The target is a TF-B3 domain-containing protein from Alphaproteobacteria.

Target sequence: MALYRVHLNVARSEQYPSGSSECGYEFIVPLDGQMQLDPEAWKNHKDDCTVHRFWEDEADLRGHLRHVGKGWKFDYDKSDDEDDELLFKLDRHKLAEGEYVSITESDGEMHTFKVMAVRPYP

Starting minibinder: GNYPYPHEKFTEEDLEENVEDFLFLIMKIPDEKKREEKLQKFLKSFSLKVRERAYTAVKKRAEKIGYKKAAEIAQKKIDEVKAQQ

The predicted pose of the binder on its target:
Amino acid sequence: MALYRVHLNVARSEQYPSGSSECGYEFIVPLDGQMQLDPEAWKNHKDDCTVHRFWEDEADLRGHLRHVGKGWKFDYDKSDDEDDELLFKLDRHKLAEGEYVSITESDGEMHTFKVMAVRPYP
Amino acid sequence: GNYPYPHEKFTEEDLEENVEDFLFLIMKIPDEKKREEKLQKFLKSFSLKVRERAYTAVKKRAEKIGYKKAAEIAQKKIDEVKAQQ
């Protein structure tokens, strides 16, 4: 088992024609031998699996990643019930540099992100 | 240029999984107005090339879980896309 730091930036879309390095996520997550999220490893490392959301012109959000049902949820440290992040499924592709993943934000808007970096953690 | 946006390469399974997760979450919200607002933003997230596929996936899942309002909204969006063809 290995934890990884994964850095995502919002990918090209109609709203972000060139993508954006100012909008994205940084995770600490367990990945398996196929570089996919590992829910069994997450069960043993819950406190280490973190999320940092940074979005231009918005306050940073920090919290933990939680596996729920067949998907994943961001559980932010300062959330009330409206701010509970939605379940999301990462793309079926592995989490490797250059791959794309989808995250549906708390307001319901779905964005696609490019994996910019994947590095062992610590 | 005519570069496709990344989400335009989603398979039907990718769309179905995104829709399943999304609807599962918003059904936990008791306020129907809030659910509809989130649904409308979700539906606007897709480019023109994939909108009909995404709306169809929302309608199909909403019908399966009994969320009639979401199915109606999705059907209305499907009709709007087809009227522009």

The structures and binding effects below, however plausible, are computed rather than measured.

## Candidate 1

Problem: Does p.Phe42Tyr + p.Ser45Asp increase the starting binder's affinity, decrease it or leave it unchanged?

Solution: Predicted affinity decreases sharply. In the binder's second helix, Phe42 and Ser45 originally rest against target Met110 and hydrogen-bond to the target backbone. The variant cannot be placed reliably, and neither change can be blamed alone. The start remains the current lead.

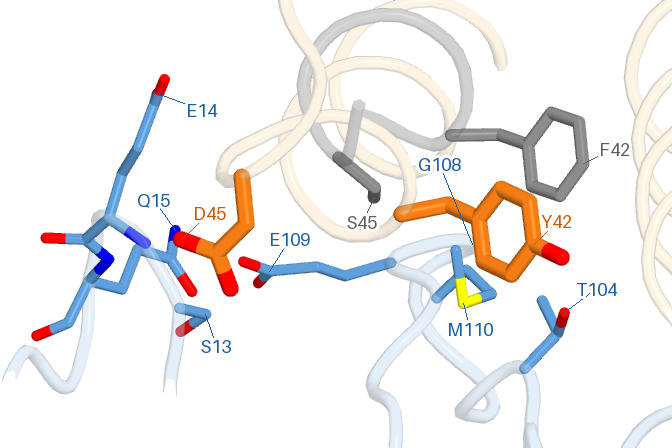
p.Phe42Tyr + p.Ser45Asp overlaid on the earlier pose near target Gly108 and Met110, with old side chains gray, new ones orange and target residues blue. These views use one predicted model apiece and draw its polar contacts as dashes; a bond that most other predictions lack is treated as absent in the text.

## Candidate 2

Problem: True or false: p.Pro6Glu + p.Phe22Tyr would favor binding.

Solution: False; predicted binding is far worse. Binder Pro6, in a loop, meets target Arg12 and Tyr100, while Phe22, in the binder's first helix, meets target Thr104. Added polarity may disturb either patch, but no dependable pose emerges to show which.

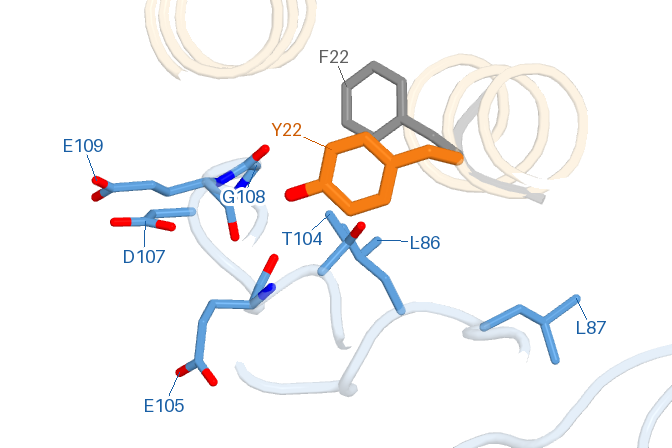
p.Phe22Tyr overlaid on the earlier pose near target Leu86 and Thr104.

## Candidate 3

Problem: What is p.Phe10His + p.Leu25Ile likely to do to binding?

Solution: Diminish it greatly, the prediction says. Binder Phe10 only grazes the target, while binder Leu25 leans on target Leu86. The variant's placement is uncertain, leaving the cause unresolved.

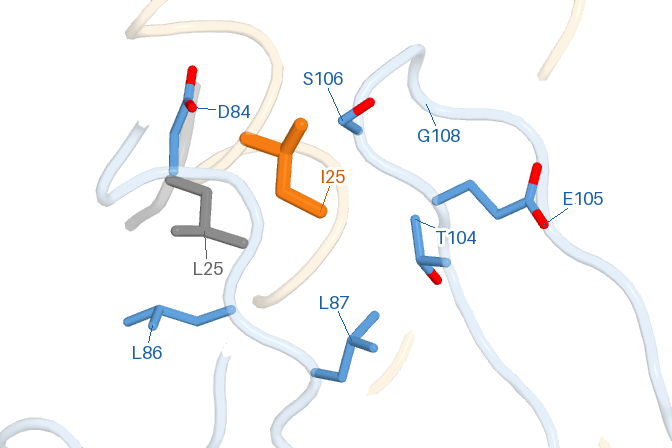
p.Leu25Ile near target Leu86 and Leu87.

## Candidate 4

Problem: What happens when the binder carries p.Asn18Met?

Solution: Predicted binding improves, making this the current lead. In the binder's first helix, Asn18 hardly reaches target Ser102 and Met110, whereas methionine settles against target Lys89 and Met110. Its longer, nonpolar chain probably fills spare room, outweighing binder Leu25's lost contact with target Leu86.

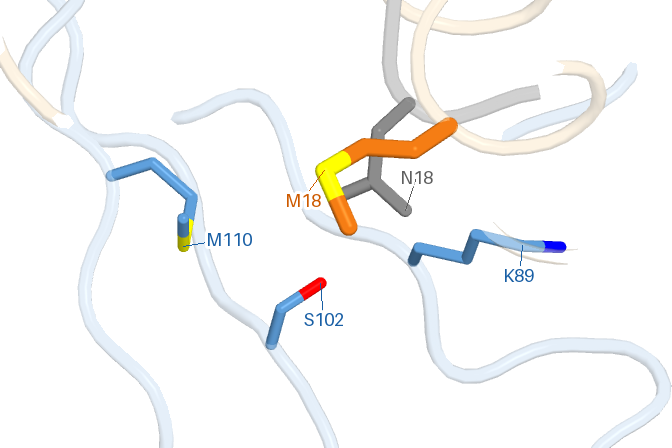
p.Asn18Met near target Lys89, Ser102 and Met110.

## Candidate 5

Problem: Does binding survive p.Ser45Gly intact?

Solution: No, it is predicted to weaken severely. Binder Ser45 touches target Met110 and hydrogen-bonds to its backbone. Glycine has no hydroxyl to make that bond, keeps only a faint contact, and may also loosen the helix.

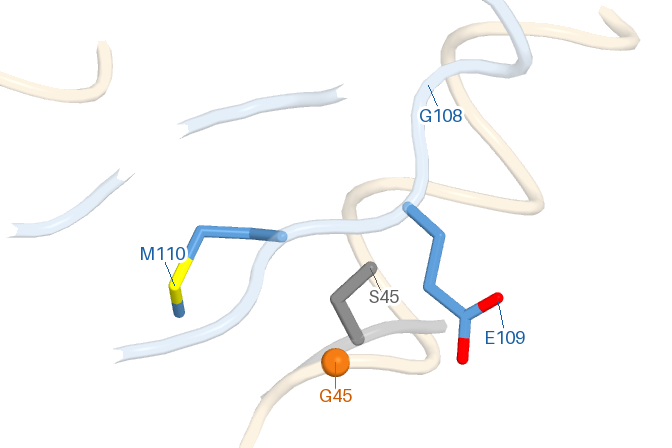
p.Ser45Gly near target Glu109 and Met110.

## Candidate 6

Problem: Is binding increased, decreased or unchanged by p.Ser45Lys?

Solution: Greatly decreased in the prediction, with no trustworthy pose. Lysine can donate hydrogen bonds, but is probably too long to reproduce serine's close approach to the backbone of target Met110.

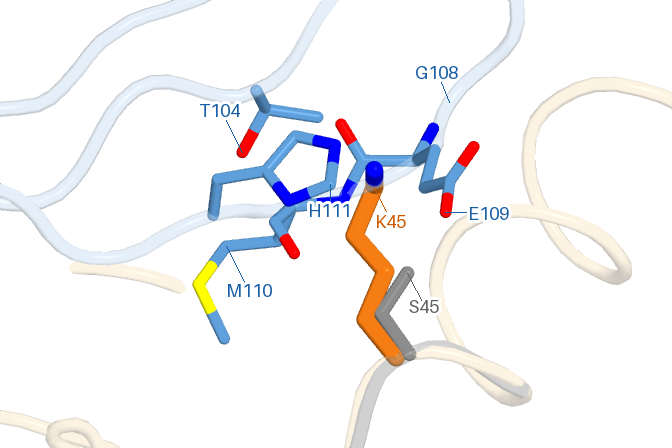
p.Ser45Lys overlaid on the earlier pose near target Glu109 and Met110.

## Candidate 7

Problem: True or false: relative to the current lead, p.Lys41Glu would favor binding.

Solution: False; modelled binding falls steeply. Lys41, in the binder's second helix, lies against target Asp107 and Gly108 and forms a salt bridge with the aspartate. Glutamate likely turns attraction into repulsion, and no convincing complex results.

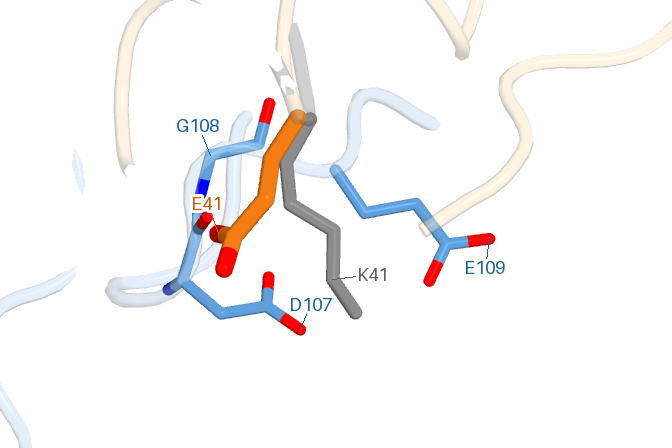
p.Lys41Glu overlaid on the earlier pose near target Asp107.

## Candidate 8

Problem: What is p.Ser45Val likely to do?

Solution: Cut predicted binding drastically, leaving the pose uncertain. Valine is compact, but branched and without a hydroxyl. Taken together, the replacements here suggest that the backbone of target Met110 needs a small hydrogen-bond donor.

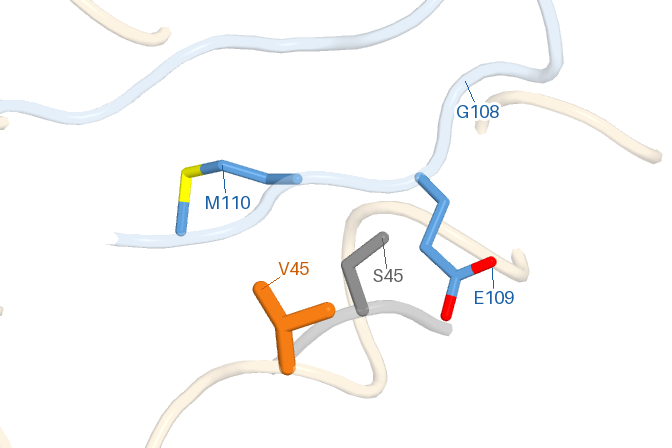
p.Ser45Val near target Gly108 and Met110.

## Candidate 9

Problem: What happens to binding with p.Met18Trp?

Solution: It is expected to deteriorate badly. Flexible binder Met18 fits against target Lys89 and Met110, where a rigid double ring may be too bulky. Without a reliable pose, crowding remains an inference.

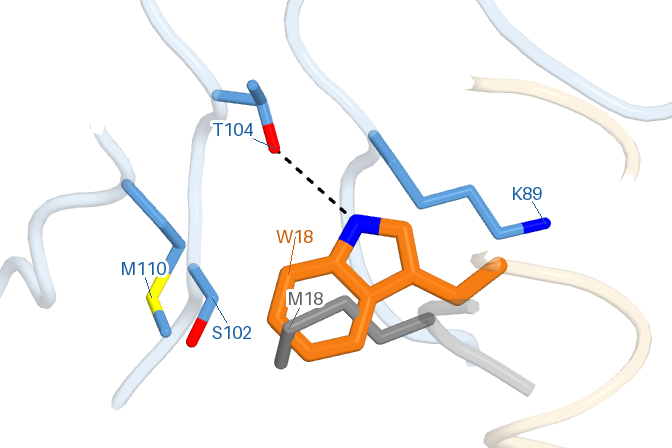
p.Met18Trp near target Lys89 and Met110.

## Candidate 10

Problem: Does binding survive p.Asp21Ile + p.Leu25Phe intact?

Solution: Yes, and it is predicted to improve, so both changes join Met18 in the current lead. Binder Asp21 sits near the like-charged target Asp91; isoleucine instead meets target Lys70, Gly71 and Phe88. A helical turn away, binder position 25 trades target Leu87 for Val68, Lys73 and Leu86. Relieved repulsion and broader nonpolar packing on the target's strands may both contribute.

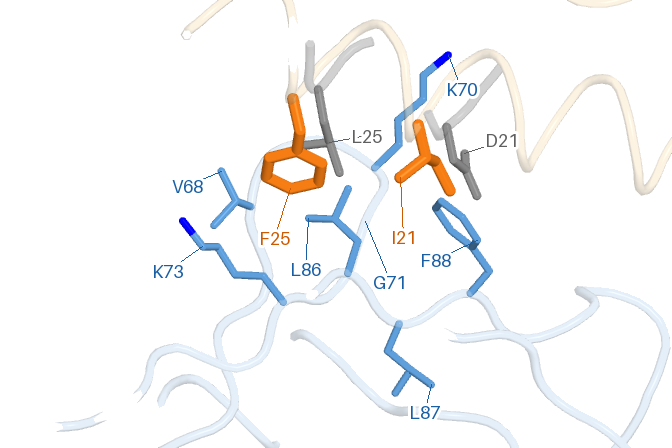
p.Asp21Ile + p.Leu25Phe near target Val68, Lys70, Leu86 and Phe88.

## Candidate 11

Problem: Does p.Phe25Val + p.Lys38His leave binding increased, decreased or unchanged?

Solution: Heavily decreased, by prediction. The binder shifts, its position 25 leaving target Val68, Lys73 and Leu86 for Thr104 and Ser106. Binder Lys38's hydrogen bonds to the backbone of target Glu82 and Ser106 give way to histidine's bond to that of Asp107. Either change could be responsible.

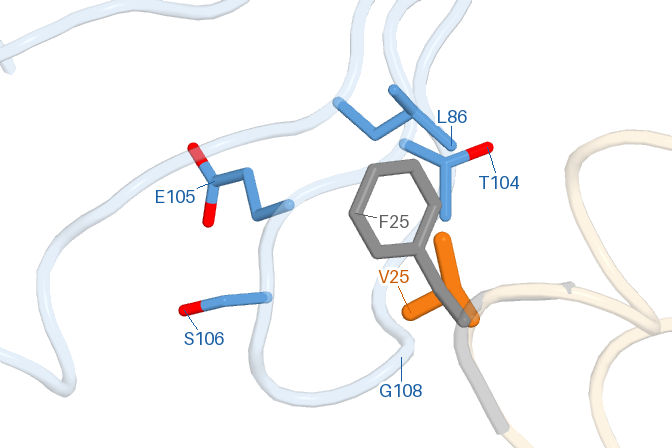
p.Phe25Val near target Thr104 and Ser106, with the old binder overlaid on the new pose.

## Candidate 12

Problem: True or false: p.Pro6Met would favor binding.

Solution: False; predicted binding weakens. Methionine keeps target Tyr100 and adds Val101 and Ser102, but loses Arg12. Binder Pro4 also loses its backbone hydrogen bond to target Arg12, and binder Tyr5 leaves target Arg12 and Ser13. Proline's rigidity may organize this loop.

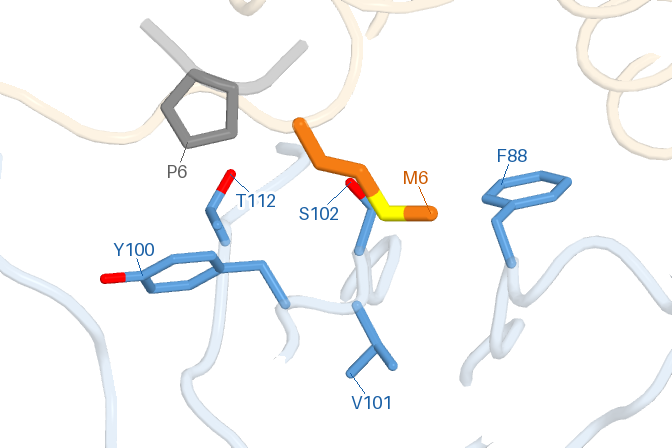
p.Pro6Met near target Tyr100 and Val101, with the old binder overlaid on the new pose.

## Candidate 13

Problem: What is p.Glu20Asp likely to do to binding?

Solution: Next to nothing, by prediction, so the current lead keeps Glu20. This first-helix residue forms a salt bridge with target Lys70, which the shorter aspartate scarcely reaches. That bridge apparently contributes little.

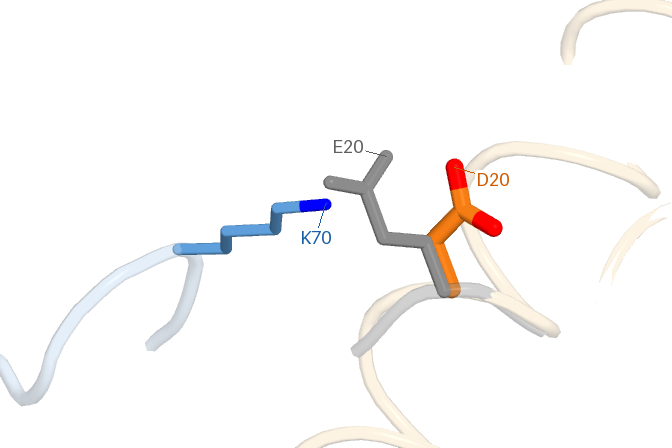
p.Glu20Asp near target Lys70.

## Candidate 14

Problem: What happens when the binder carries p.Phe25Ile?

Solution: Computed binding deteriorates sharply. Like valine, isoleucine ends up at target Thr104 and Ser106 in a shifted pose, and binder Ile21 loses target Lys70 and Gly71. This lone change suggests that a shorter, branched chain cannot span the surface the ring covers.

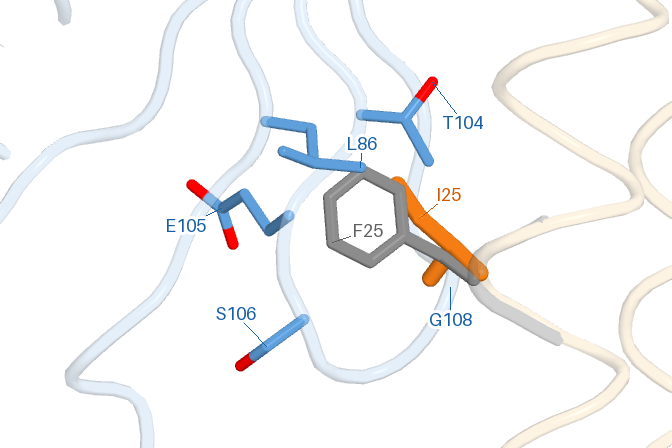
p.Phe25Ile near target Thr104 and Ser106, with the old binder overlaid on the new pose.

## Candidate 15

Problem: Does binding survive p.Phe42Trp intact?

Solution: Yes, predicted binding improves, and this becomes the current lead. Tryptophan preserves phenylalanine's contact with target Met110 and backbone hydrogen bond with Gly108. Its larger ring, which carries an NH donor, adds packing and a hydrogen bond to target Thr104, plausibly explaining the gain. The binder's opening loop also rearranges around target Arg12.

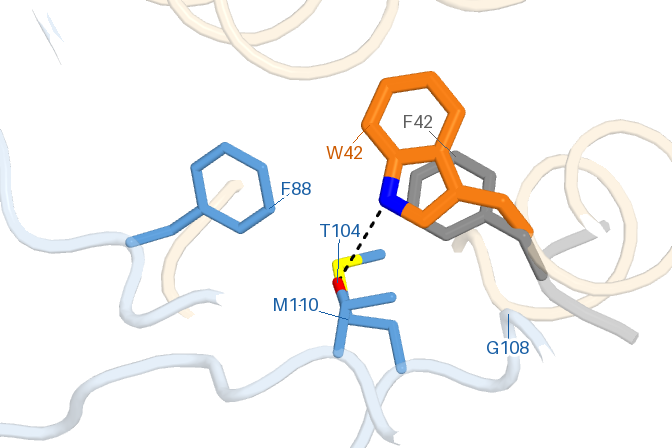
p.Phe42Trp near target Thr104, Gly108 and Met110.

## Candidate 16

Problem: Is binding increased, decreased or unchanged by p.Phe25Tyr?

Solution: Decreased in the prediction. Tyrosine gains hydrogen bonds to the backbone of target Val68 and Gly71 but loses phenylalanine's contact with Leu86, and the binder's opening loop changes contacts again. The new bonds may not repay the lost packing and the cost of burying a hydroxyl.

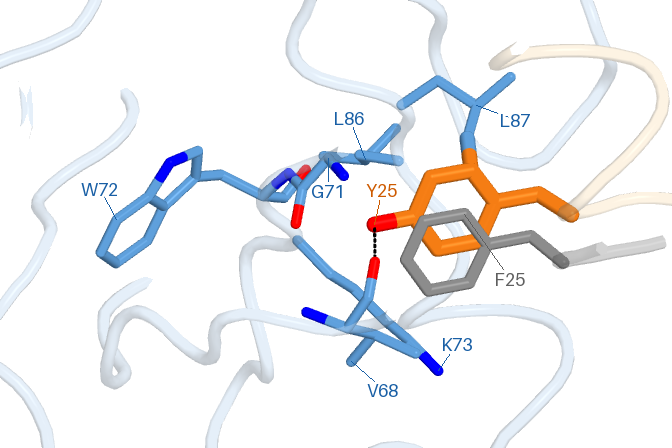
p.Phe25Tyr near target Val68, Gly71 and Leu86.

## What the target wants

The best design carries p.Asn18Met + p.Asp21Ile + p.Leu25Phe + p.Phe42Trp and is predicted to bind far better than the start.

Final sequence: GNYPYPHEKFTEEDLEEMVEIFLFFIMKIPDEKKREEKLQKWLKSFSLKVRERAYTAVKKRAEKIGYKKAAEIAQKKIDEVKAQQ

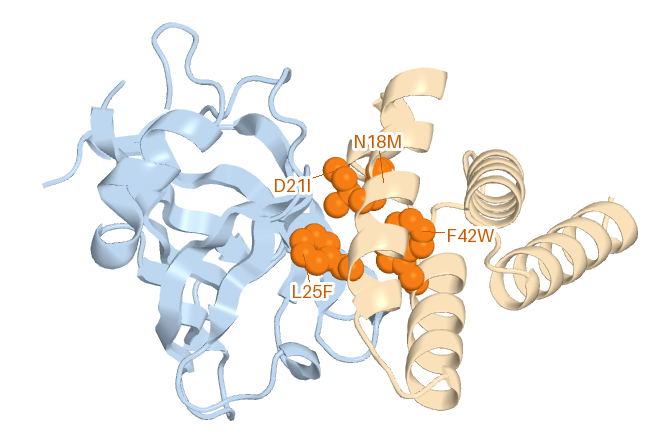
The final complex, with the target pale blue, the binder pale orange and side chains differing from the start as orange spheres.

On the binder's first helix, the predictions favor nonpolar side chains facing the target's strands: flexible Met18 against target Phe88 and Met110, and Phe25 across target Val68, Gly71, Lys73 and Leu86. Binder Ile21 accompanies them, though its own contribution is untested.

On the second helix, they favor Trp42 reaching target Thr104, small Ser45 bonding to the backbone of target Met110, and positive Lys41 beside target Asp107. In the binder's opening loop, they prefer rigid Pro6.

The predictions tolerate a shorter acid at binder position 20, but argue against tryptophan at 18, isoleucine, valine or tyrosine at 25, a negative charge at 41, and giving up the small hydrogen-bond donor at 45.